# Side-chain replacements in a minibinder against a bacterial DUF1636 domain-containing protein

Target, a bacterial DUF1636 domain-containing protein: MYTIGLRYCGGCNPQIDRTRVVKDFREGIAKLETAVDITTDRSRAVDLLLLINGCEHACLEEDYSERDGPIISVEGLMVDRRPVEEDRISETLVEKIVRMISSSAH

Starting binder: SMSEEELKRLLKNLQALLDLMAYLVEQGDVNTSQIIEDIKDFFEKWKKRHGVDSEIIDDLMDKVESLEDYKPEEVIEIIREVIEELMQ

Modelled complex:
């Protein structure tokens, strides 16, 4: 079981449709052989934090750091500060998750 | 006091947040307390970012806080109705 903490910001002017991104991400994760649990519950321990910032200001970075564990961040039309087309954000996230799950199996 | 343009921007951003929350509620991912806290956080960050202290925002926060006993989907719908009335 791999647990992903989903976090989202409320205060930015969104450059992306965050709902579509999260929907497509869940659909992509559901196809994996590895059981993955996605939670917004901040009291649960997680293996990875996924930050869904609607814009390039990345407001969630004020609340989370590398000390909280591994992080993947969406910052509007970027993933971990690399430009990505909006319709490829979810697939980029799934690819990064698969890579991270493979690394942690050791 | 807040201009009509500023209020419209606030309400549009809140609508986008509610759309995401509605999806998460459908997935069983969020409860009423979390929705209320996230909406309160939205208002607090808005006030801080724009340097605005408005009676309308305070009234909306009071309204949101009054919804603790409602189901998550009910909270979202009630707030959507308030937004629709304000945008008329």
């Amino acid at each position: 079981m791999y647990t992903i903490g989903l976090r989202y910001c409320g205060g930015c002017n969104p450059q992306i449709d965050r709902t579509r991104v999260v929907k497509d991400f869940r659909e992509g994760i559901a196809k994996l052989e590895t059981a993955v649990d996605i939670t917004t519950d901040r009291s649960r321990a997680v293996d990875l934090l996924l930050l869904i910032n609607g814009c390039e200001h990345a407001c969630l970075e004020e609340d989370y750091s590398e000390r909280d564990g591994p992080i993947i961040s969406v910052e509007g039309l970027m993933v971990d500060r690399r430009p990505v087309e909006e319709d490829r954000i979810s697939e980029t996230l799934v690819e990064k998750i698969v890579r991270m799950i493979s690394s942690s199996a050791h | 006091s807040m201009s009509e343009e500023e209020l419209k921007r606030l309400l549009k951003n809140l609508q986008a947040l509610l759309d995401l929350m509605a999806y998460l509620v459908e997935q069983g991912d969020v409860n009423t307390s979390q929705i209320i806290e996230d909406i309160k956080d939205f208002f607090e960050k808005w006030k801080k970012r724009h340097g605005v202290d408005s009676e309308i925002i305070d009234d909306l926060m009071d309204k949101v806080e009054s919804l603790e006993d409602y189901k998550p989907e009910e909270v979202i719908e009630i707030i959507r109705e308030v937004i629709e009335e304000l945008m008329q």

All structures and effects on binding described here were computed, not measured.

## D29N+V30L

With D29N+V30L, the binder was predicted to bind better than the starting design. In the loop after helix 1, Asn29 traded aspartate's salt bridge with target Arg26 for hydrogen bonds to that arginine and the target's Ile38 backbone. Leu30 lay against target Thr40, as valine had. Either replacement could have been responsible, and this mutant became the template, the best design so far on which the next was built.

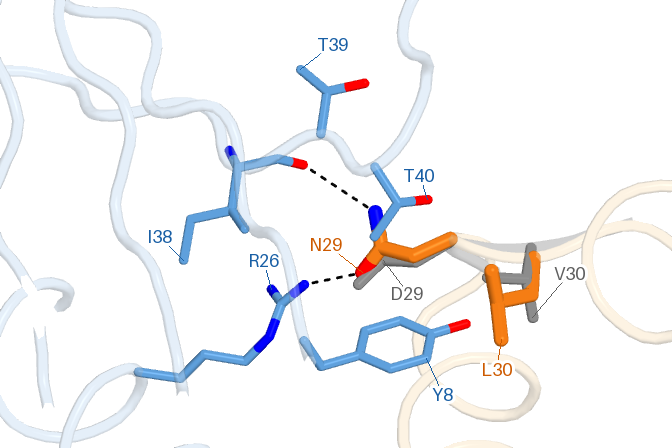
D29N+V30L near target Arg26, Ile38 and Thr40, with old side chains gray, new ones orange and target residues blue. Only one of the repeated predictions is pictured each time, with dashes for its possible hydrogen bonds; only those that persist from model to model count as bonds in the text.

## Q27E+R49F

In the Q27E+R49F mutant, modelled binding was about as strong as the template's. Glu27 formed a salt bridge with target Arg26, while binder Asn29 lost its bond to that arginine. In helix 2, Phe49 exchanged a hydrogen bond to the target's Gly11 backbone for packing against Cys12 and Cys59. Gains and losses may have cancelled, and the template stayed.

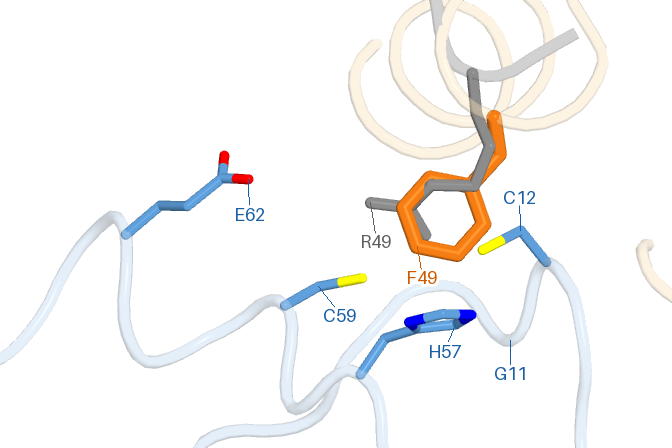
R49F beside target Gly11, Cys12 and Cys59.

## M21W+Q34L

After M21W+Q34L, the binder was expected to lose affinity. Trp21 kept methionine's contact with target Tyr8 and added a hydrogen bond. Leu34, however, could not reproduce glutamine's hydrogen bonds to target Thr40 and leaned on the target's Asp41 instead. Putting a nonpolar group beside a carboxylate may have cost more than the tryptophan offered.

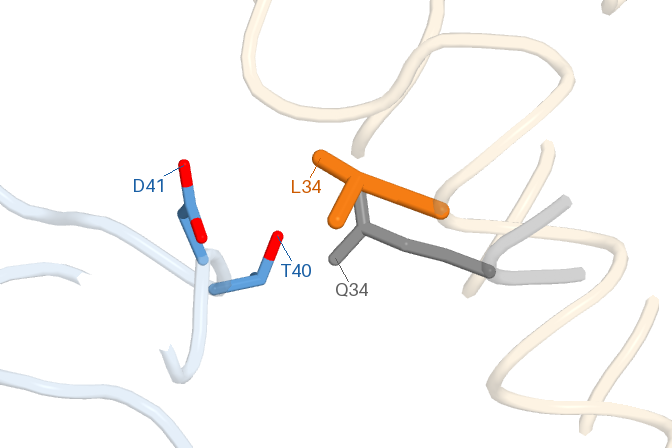
Q34L beside target Thr40 and Asp41.

## L17E+N29Q

The computed consequence of L17E+N29Q was essentially unchanged binding. Glu17, in helix 1, still lay against target Tyr8 and gained a hydrogen bond to the Gly10 backbone and a salt bridge with Arg18. Gln29 bonded to the target backbone at Ile38 and Thr40 but let go of Arg26, possibly offsetting that gain. The template was kept.

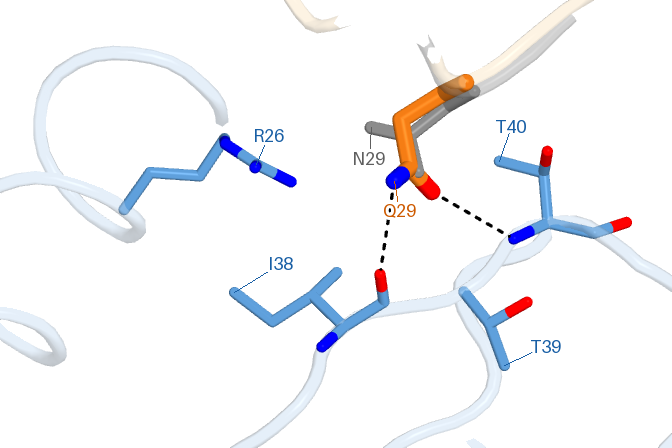
N29Q among target Arg26, Ile38 and Thr40.

## D19Q+L24M+Q27N

The D19Q+L24M+Q27N mutant fell far short of the template in predicted binding. Gln19 made fuller contact with target Thr19, Met24 reached target Leu6 as well as Tyr8, and Asn27 stayed against target Arg26. Binder Asn29 lost its hydrogen bond to that arginine, but the contacts hardly explained so large a drop.

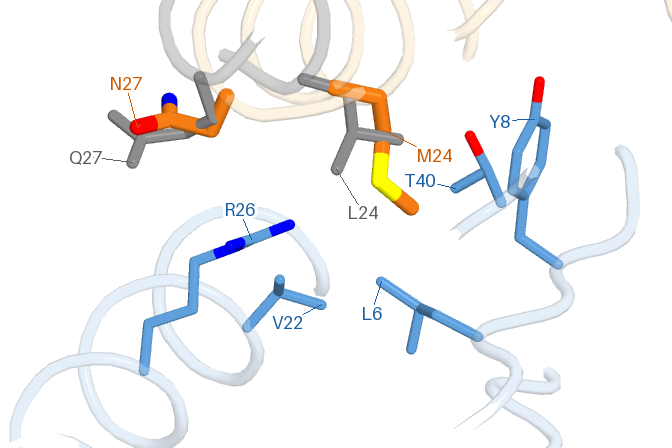
L24M+Q27N near target Leu6, Tyr8 and Arg26.

## L20Y+F42M+K45E

L20Y+F42M+K45E seemed to hurt badly, and the prediction could not place the binder reliably. In the template, Leu20 nestled among target Tyr8, Arg18 and Val22, Phe42 covered target Gly10, and Lys45 paired with target Asp63. Tyrosine might have crowded the first site and glutamate repelled Asp63, but there were no trustworthy new contacts to check.

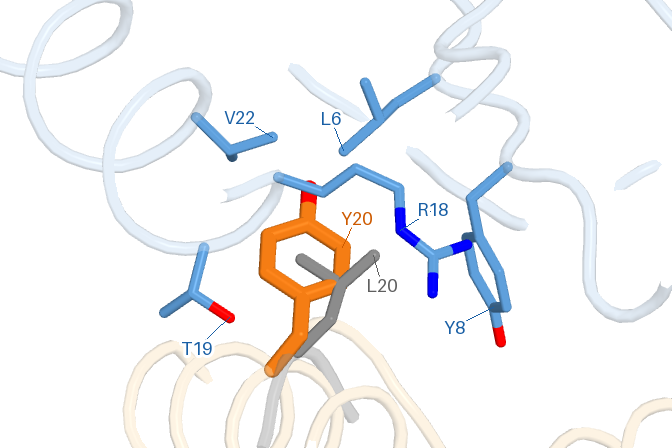
L20Y laid onto the earlier design's pose, near target Tyr8, Arg18 and Val22.

## L20F+K45V+R49K

L20F+K45V+R49K gave a likely poorer binder than the template. Phe20 kept leucine's neighbours but lost its hydrogen bond to the target's Thr19 backbone. Val45 touched target Gly11 and gave up the Asp63 salt bridge, while Lys49 lost arginine's bond to the Gly11 backbone. Weaker polar anchoring of helix 2 was one plausible cause.

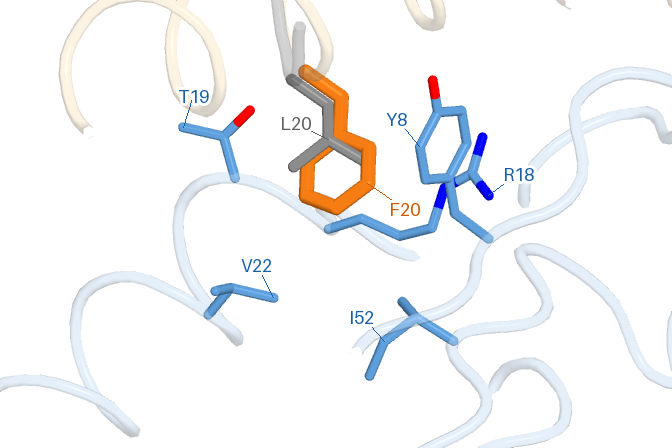
L20F among target Tyr8, Arg18, Thr19 and Val22.

## D38Y+F42W

In the D38Y+F42W mutant, the modelled association was weaker than the template's. Binder Asp38 had hydrogen-bonded to target Tyr8 and formed a salt bridge with target Arg42. Tyr38 bonded to the Tyr8 backbone but had no charge for the arginine. Trp42 added contact with target Gly11 and a bond to the Gly10 backbone, apparently without making up the difference.

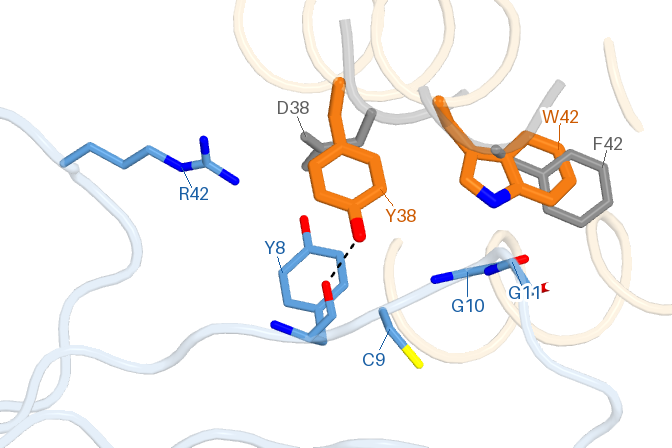
D38Y+F42W near target Tyr8, Gly10, Gly11 and Arg42.

## A16K+N29I

After A16K+N29I, the binder showed a predicted gain in affinity. Lys16 reached target Pro14, which alanine had only grazed. Ile29 replaced asparagine's side-chain hydrogen bonds with packing against target Arg26, Thr39 and Thr40, keeping the backbone bond to Thr40. Binder Tyr23 and Gln27 now hydrogen-bonded to Arg26, perhaps making a polar residue at 29 unnecessary. This became the template.

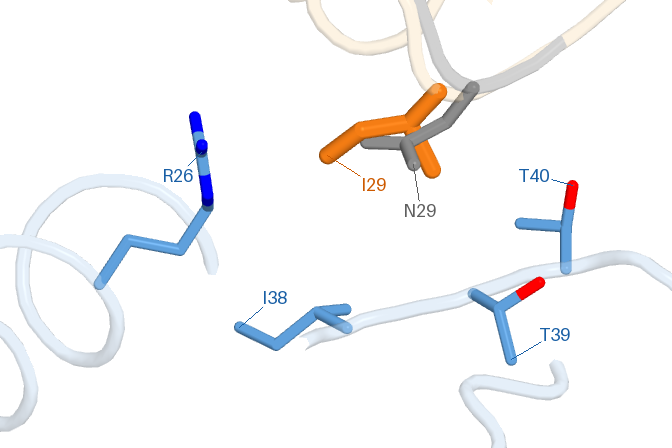
N29I among target Arg26, Thr39 and Thr40.

## R9M+Q34T

The computed consequence of R9M+Q34T was stronger binding. Neither arginine nor methionine at binder position 9 made steady contact, and Thr34 touched target Thr40 less than glutamine had. Binder Lys16 gained a hydrogen bond to target Asn13, while some packing elsewhere disappeared. The contacts offered no clear explanation, but both replacements were carried forward.

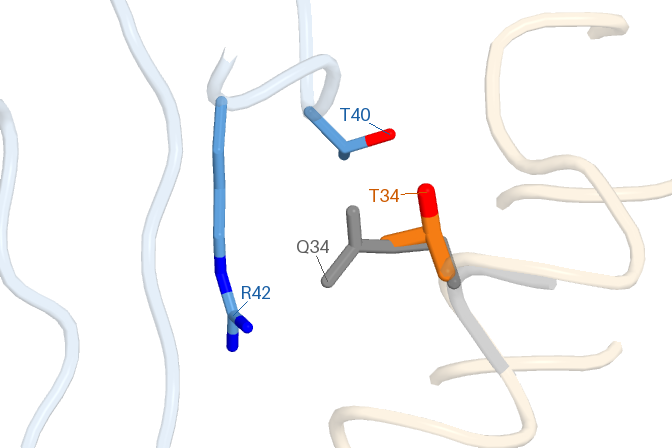
Q34T near target Thr40 and Arg42.

## L17D+L24E+I29L

The L17D+L24E+I29L mutant greatly underperformed the template in the prediction, with no dependable binding arrangement. Leu17 had rested on target Tyr8, Leu24 on target Leu6 and Tyr8, and Ile29 had bonded to the Thr40 backbone. Burying a charge at 24 was a likely problem, since a carboxylate pays heavily for leaving water, though the other replacements may have contributed.

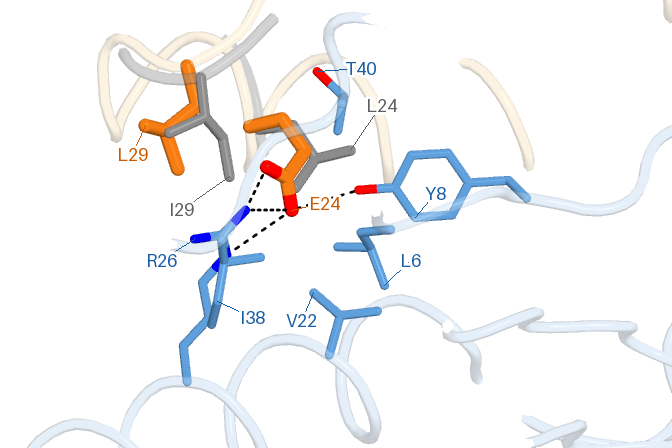
L24E+I29L near target Leu6, Tyr8 and Thr40.

## L24V+K48E

L24V+K48E seemed to hurt predicted binding severely. The shorter Val24 lost target Tyr8 and only brushed Leu6 and Thr40. Glu48 turned lysine's salt bridge with target Glu62 into an encounter between negative charges. Hydrogen bonds from binder Tyr23 to target Arg26 and from binder Arg49 to target His57 also vanished. Poor filling and repulsion could both have mattered.

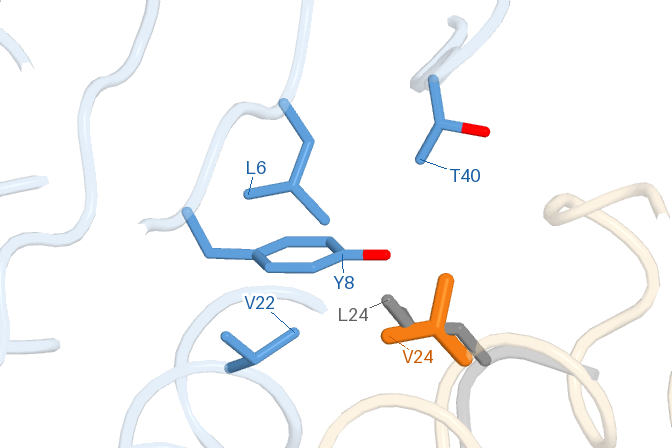
L24V near target Leu6, Tyr8 and Thr40.

## L30E+K45H

L30E+K45H made a likely weaker binder than the template. Glu30 stayed against target Thr40 and added hydrogen bonds to it and Tyr8. His45, shorter than lysine and mostly neutral, lost the salt bridge with target Asp63 and the contact with Cys59. That loss, or the cost of stripping water from Glu30, may have outweighed the new bonds.

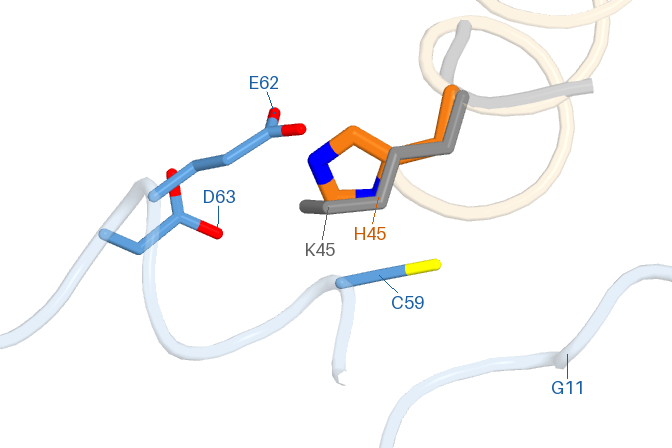
K45H near target Cys59, Glu62 and Asp63.

## Q27E+D62E

In the Q27E+D62E mutant, modelled binding was roughly as strong as the template's. Glu27 converted a hydrogen bond with target Arg26 into a salt bridge, while binder position 62, in helix 3, made no lasting contact either way. As in the earlier Q27E mutant, the added charge brought no evident benefit, and it was not retained.

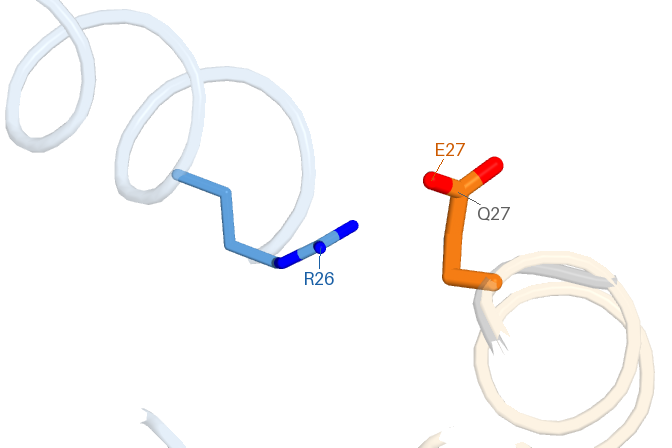
Q27E beside target Arg26.

## L17E+W46F+R49F

After L17E+W46F+R49F, the binder was expected to gain affinity. Glu17 again engaged the target's Gly10 backbone and Arg18 while staying against Tyr8. Phe46 settled onto target Gly11, which tryptophan had scarcely reached. Phe49 kept arginine's packing against target Cys12 and His57 without its hydrogen bond.

L17E and R49F had each appeared in a mutant that merely tied, so the gain might have come from W46F, the combination or the changed background. All three entered the template.

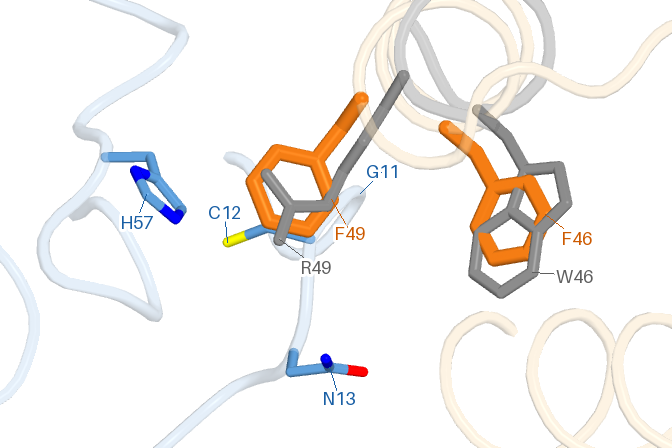
R49F+W46F near target Gly11, Cys12 and His57.

## E17Q+F42L+F46W

The computed consequence of E17Q+F42L+F46W was much weaker binding. Gln17 kept the bond to the target's Gly10 backbone but lost the Arg18 salt bridge. Leu42 and Trp46 both lost contact with target Gly11, and binder Lys45 came away from target Cys9 and Cys59. Glycines leave the backbone exposed, and flat phenyl rings probably covered it better.

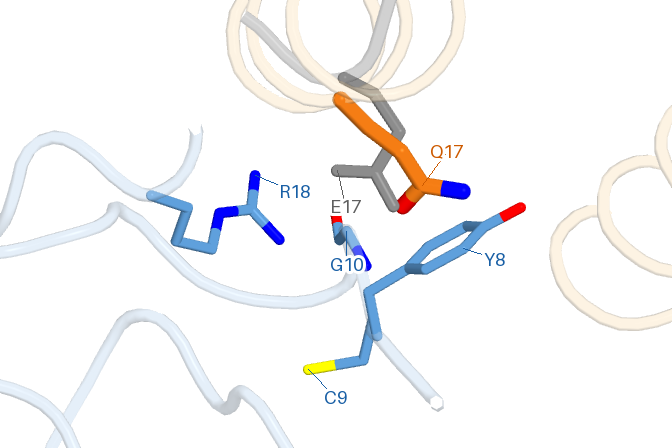
E17Q near target Tyr8, Gly10 and Arg18.

## L24V+Q27Y+E37L

The L24V+Q27Y+E37L mutant lagged far behind the template in predicted binding. Val24 again failed to reach target Tyr8. Tyr27 lay against target Arg26 without glutamine's hydrogen bond, and Leu37 gave up the salt bridge with target Arg42. Each replacement removed an interaction, so none could be singled out.

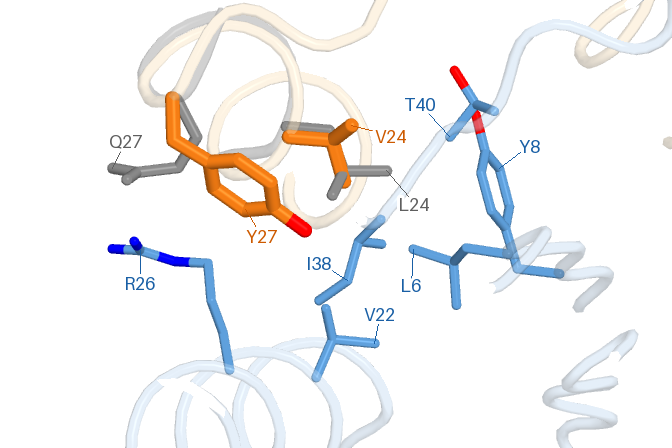
L24V+Q27Y near target Leu6, Tyr8 and Arg26.

## E17K+L24F+E37I

E17K+L24F+E37I seemed to hurt greatly, leaving the modelled binder's position uncertain. Chemistry suggested several reasons: Lys17 would bring a positive charge to target Arg18, Ile37 could not pair with target Arg42, and Phe24 might be too bulky for leucine's place against target Leu6 and Tyr8.

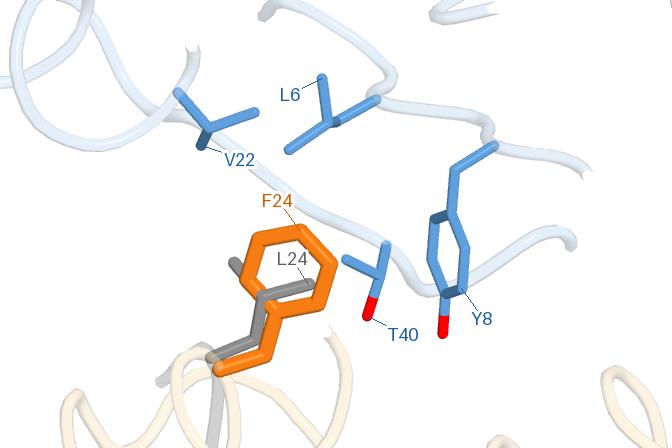
L24F near target Leu6, Tyr8 and Val22.

## E17G+F42K

E17G+F42K produced a likely far poorer binder than the template. Gly17 lost glutamate's interactions with target Tyr8, Gly10 and Arg18, and glycine can also destabilize a helix. Lys42 touched target Gly10 but no longer Gly11. As in the F42L mutant, binder Lys45 left target Cys9 and Cys59, hinting that Phe42 helped seat helix 2.

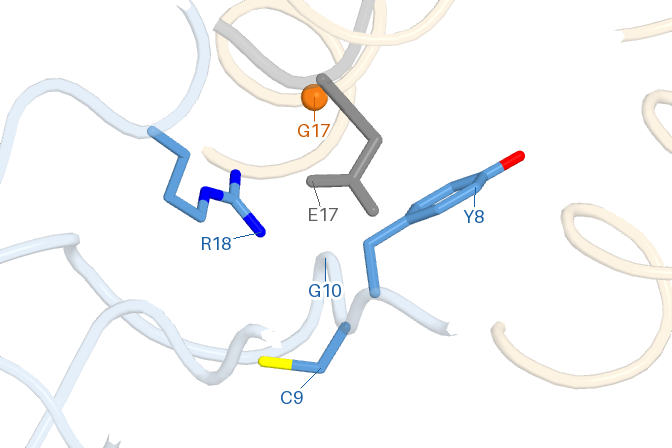
E17G near target Tyr8, Gly10 and Arg18.

## The final design and what this target wants

The best design was the L17E+W46F+R49F mutant. It carried R9M+A16K+L17E+D29I+V30L+Q34T+W46F+R49F relative to the start, with far better predicted binding and a confidently modelled interface.

Final binder: SMSEEELKMLLKNLQKELDLMAYLVEQGILNTSTIIEDIKDFFEKFKKFHGVDSEIIDDLMDKVESLEDYKPEEVIEIIREVIEELMQ

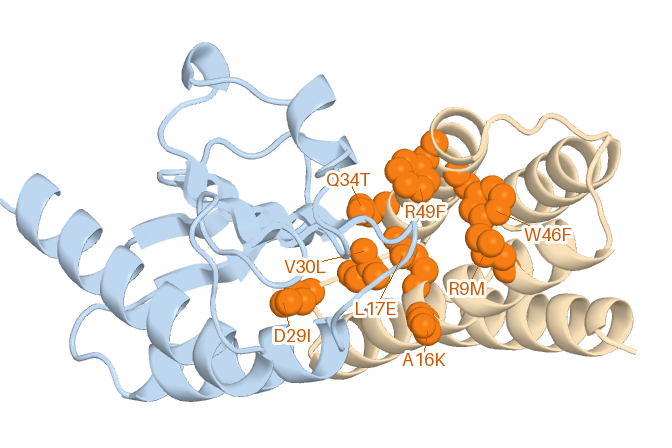
The final complex, with the target pale blue, the binder pale orange and side chains that differ from the start as orange spheres.

Because replacements always came in groups, the preferences at individual positions remained inferences. The predictions favored a nonpolar centre, with binder Leu20, Met21 and Leu24 around target Tyr8. Every mutant that replaced Leu24 fared far worse, and both with an aromatic at 20 lost ground. Over the target's Gly10 to Cys12 loop, they favored phenylalanines at binder positions 42, 46 and 49, with the most consistent evidence at 42.

Around that centre, the predictions favored complementary charges: binder Glu17 for target Arg18, Glu37 and Asp38 for target Arg42, and Lys45 and Lys48 for target Asp63 and Glu62. Target Arg26 appeared well served by neutral hydrogen bonds from binder Tyr23 and Gln27, while the binder loop suited nonpolar Ile29 and Leu30, with a backbone bond to target Thr40.

The changes to avoid, by these predictions, were shrinking, enlarging or charging Leu24, replacing Phe42, and removing or reversing the charges facing target Arg18, Arg42, Glu62 and Asp63.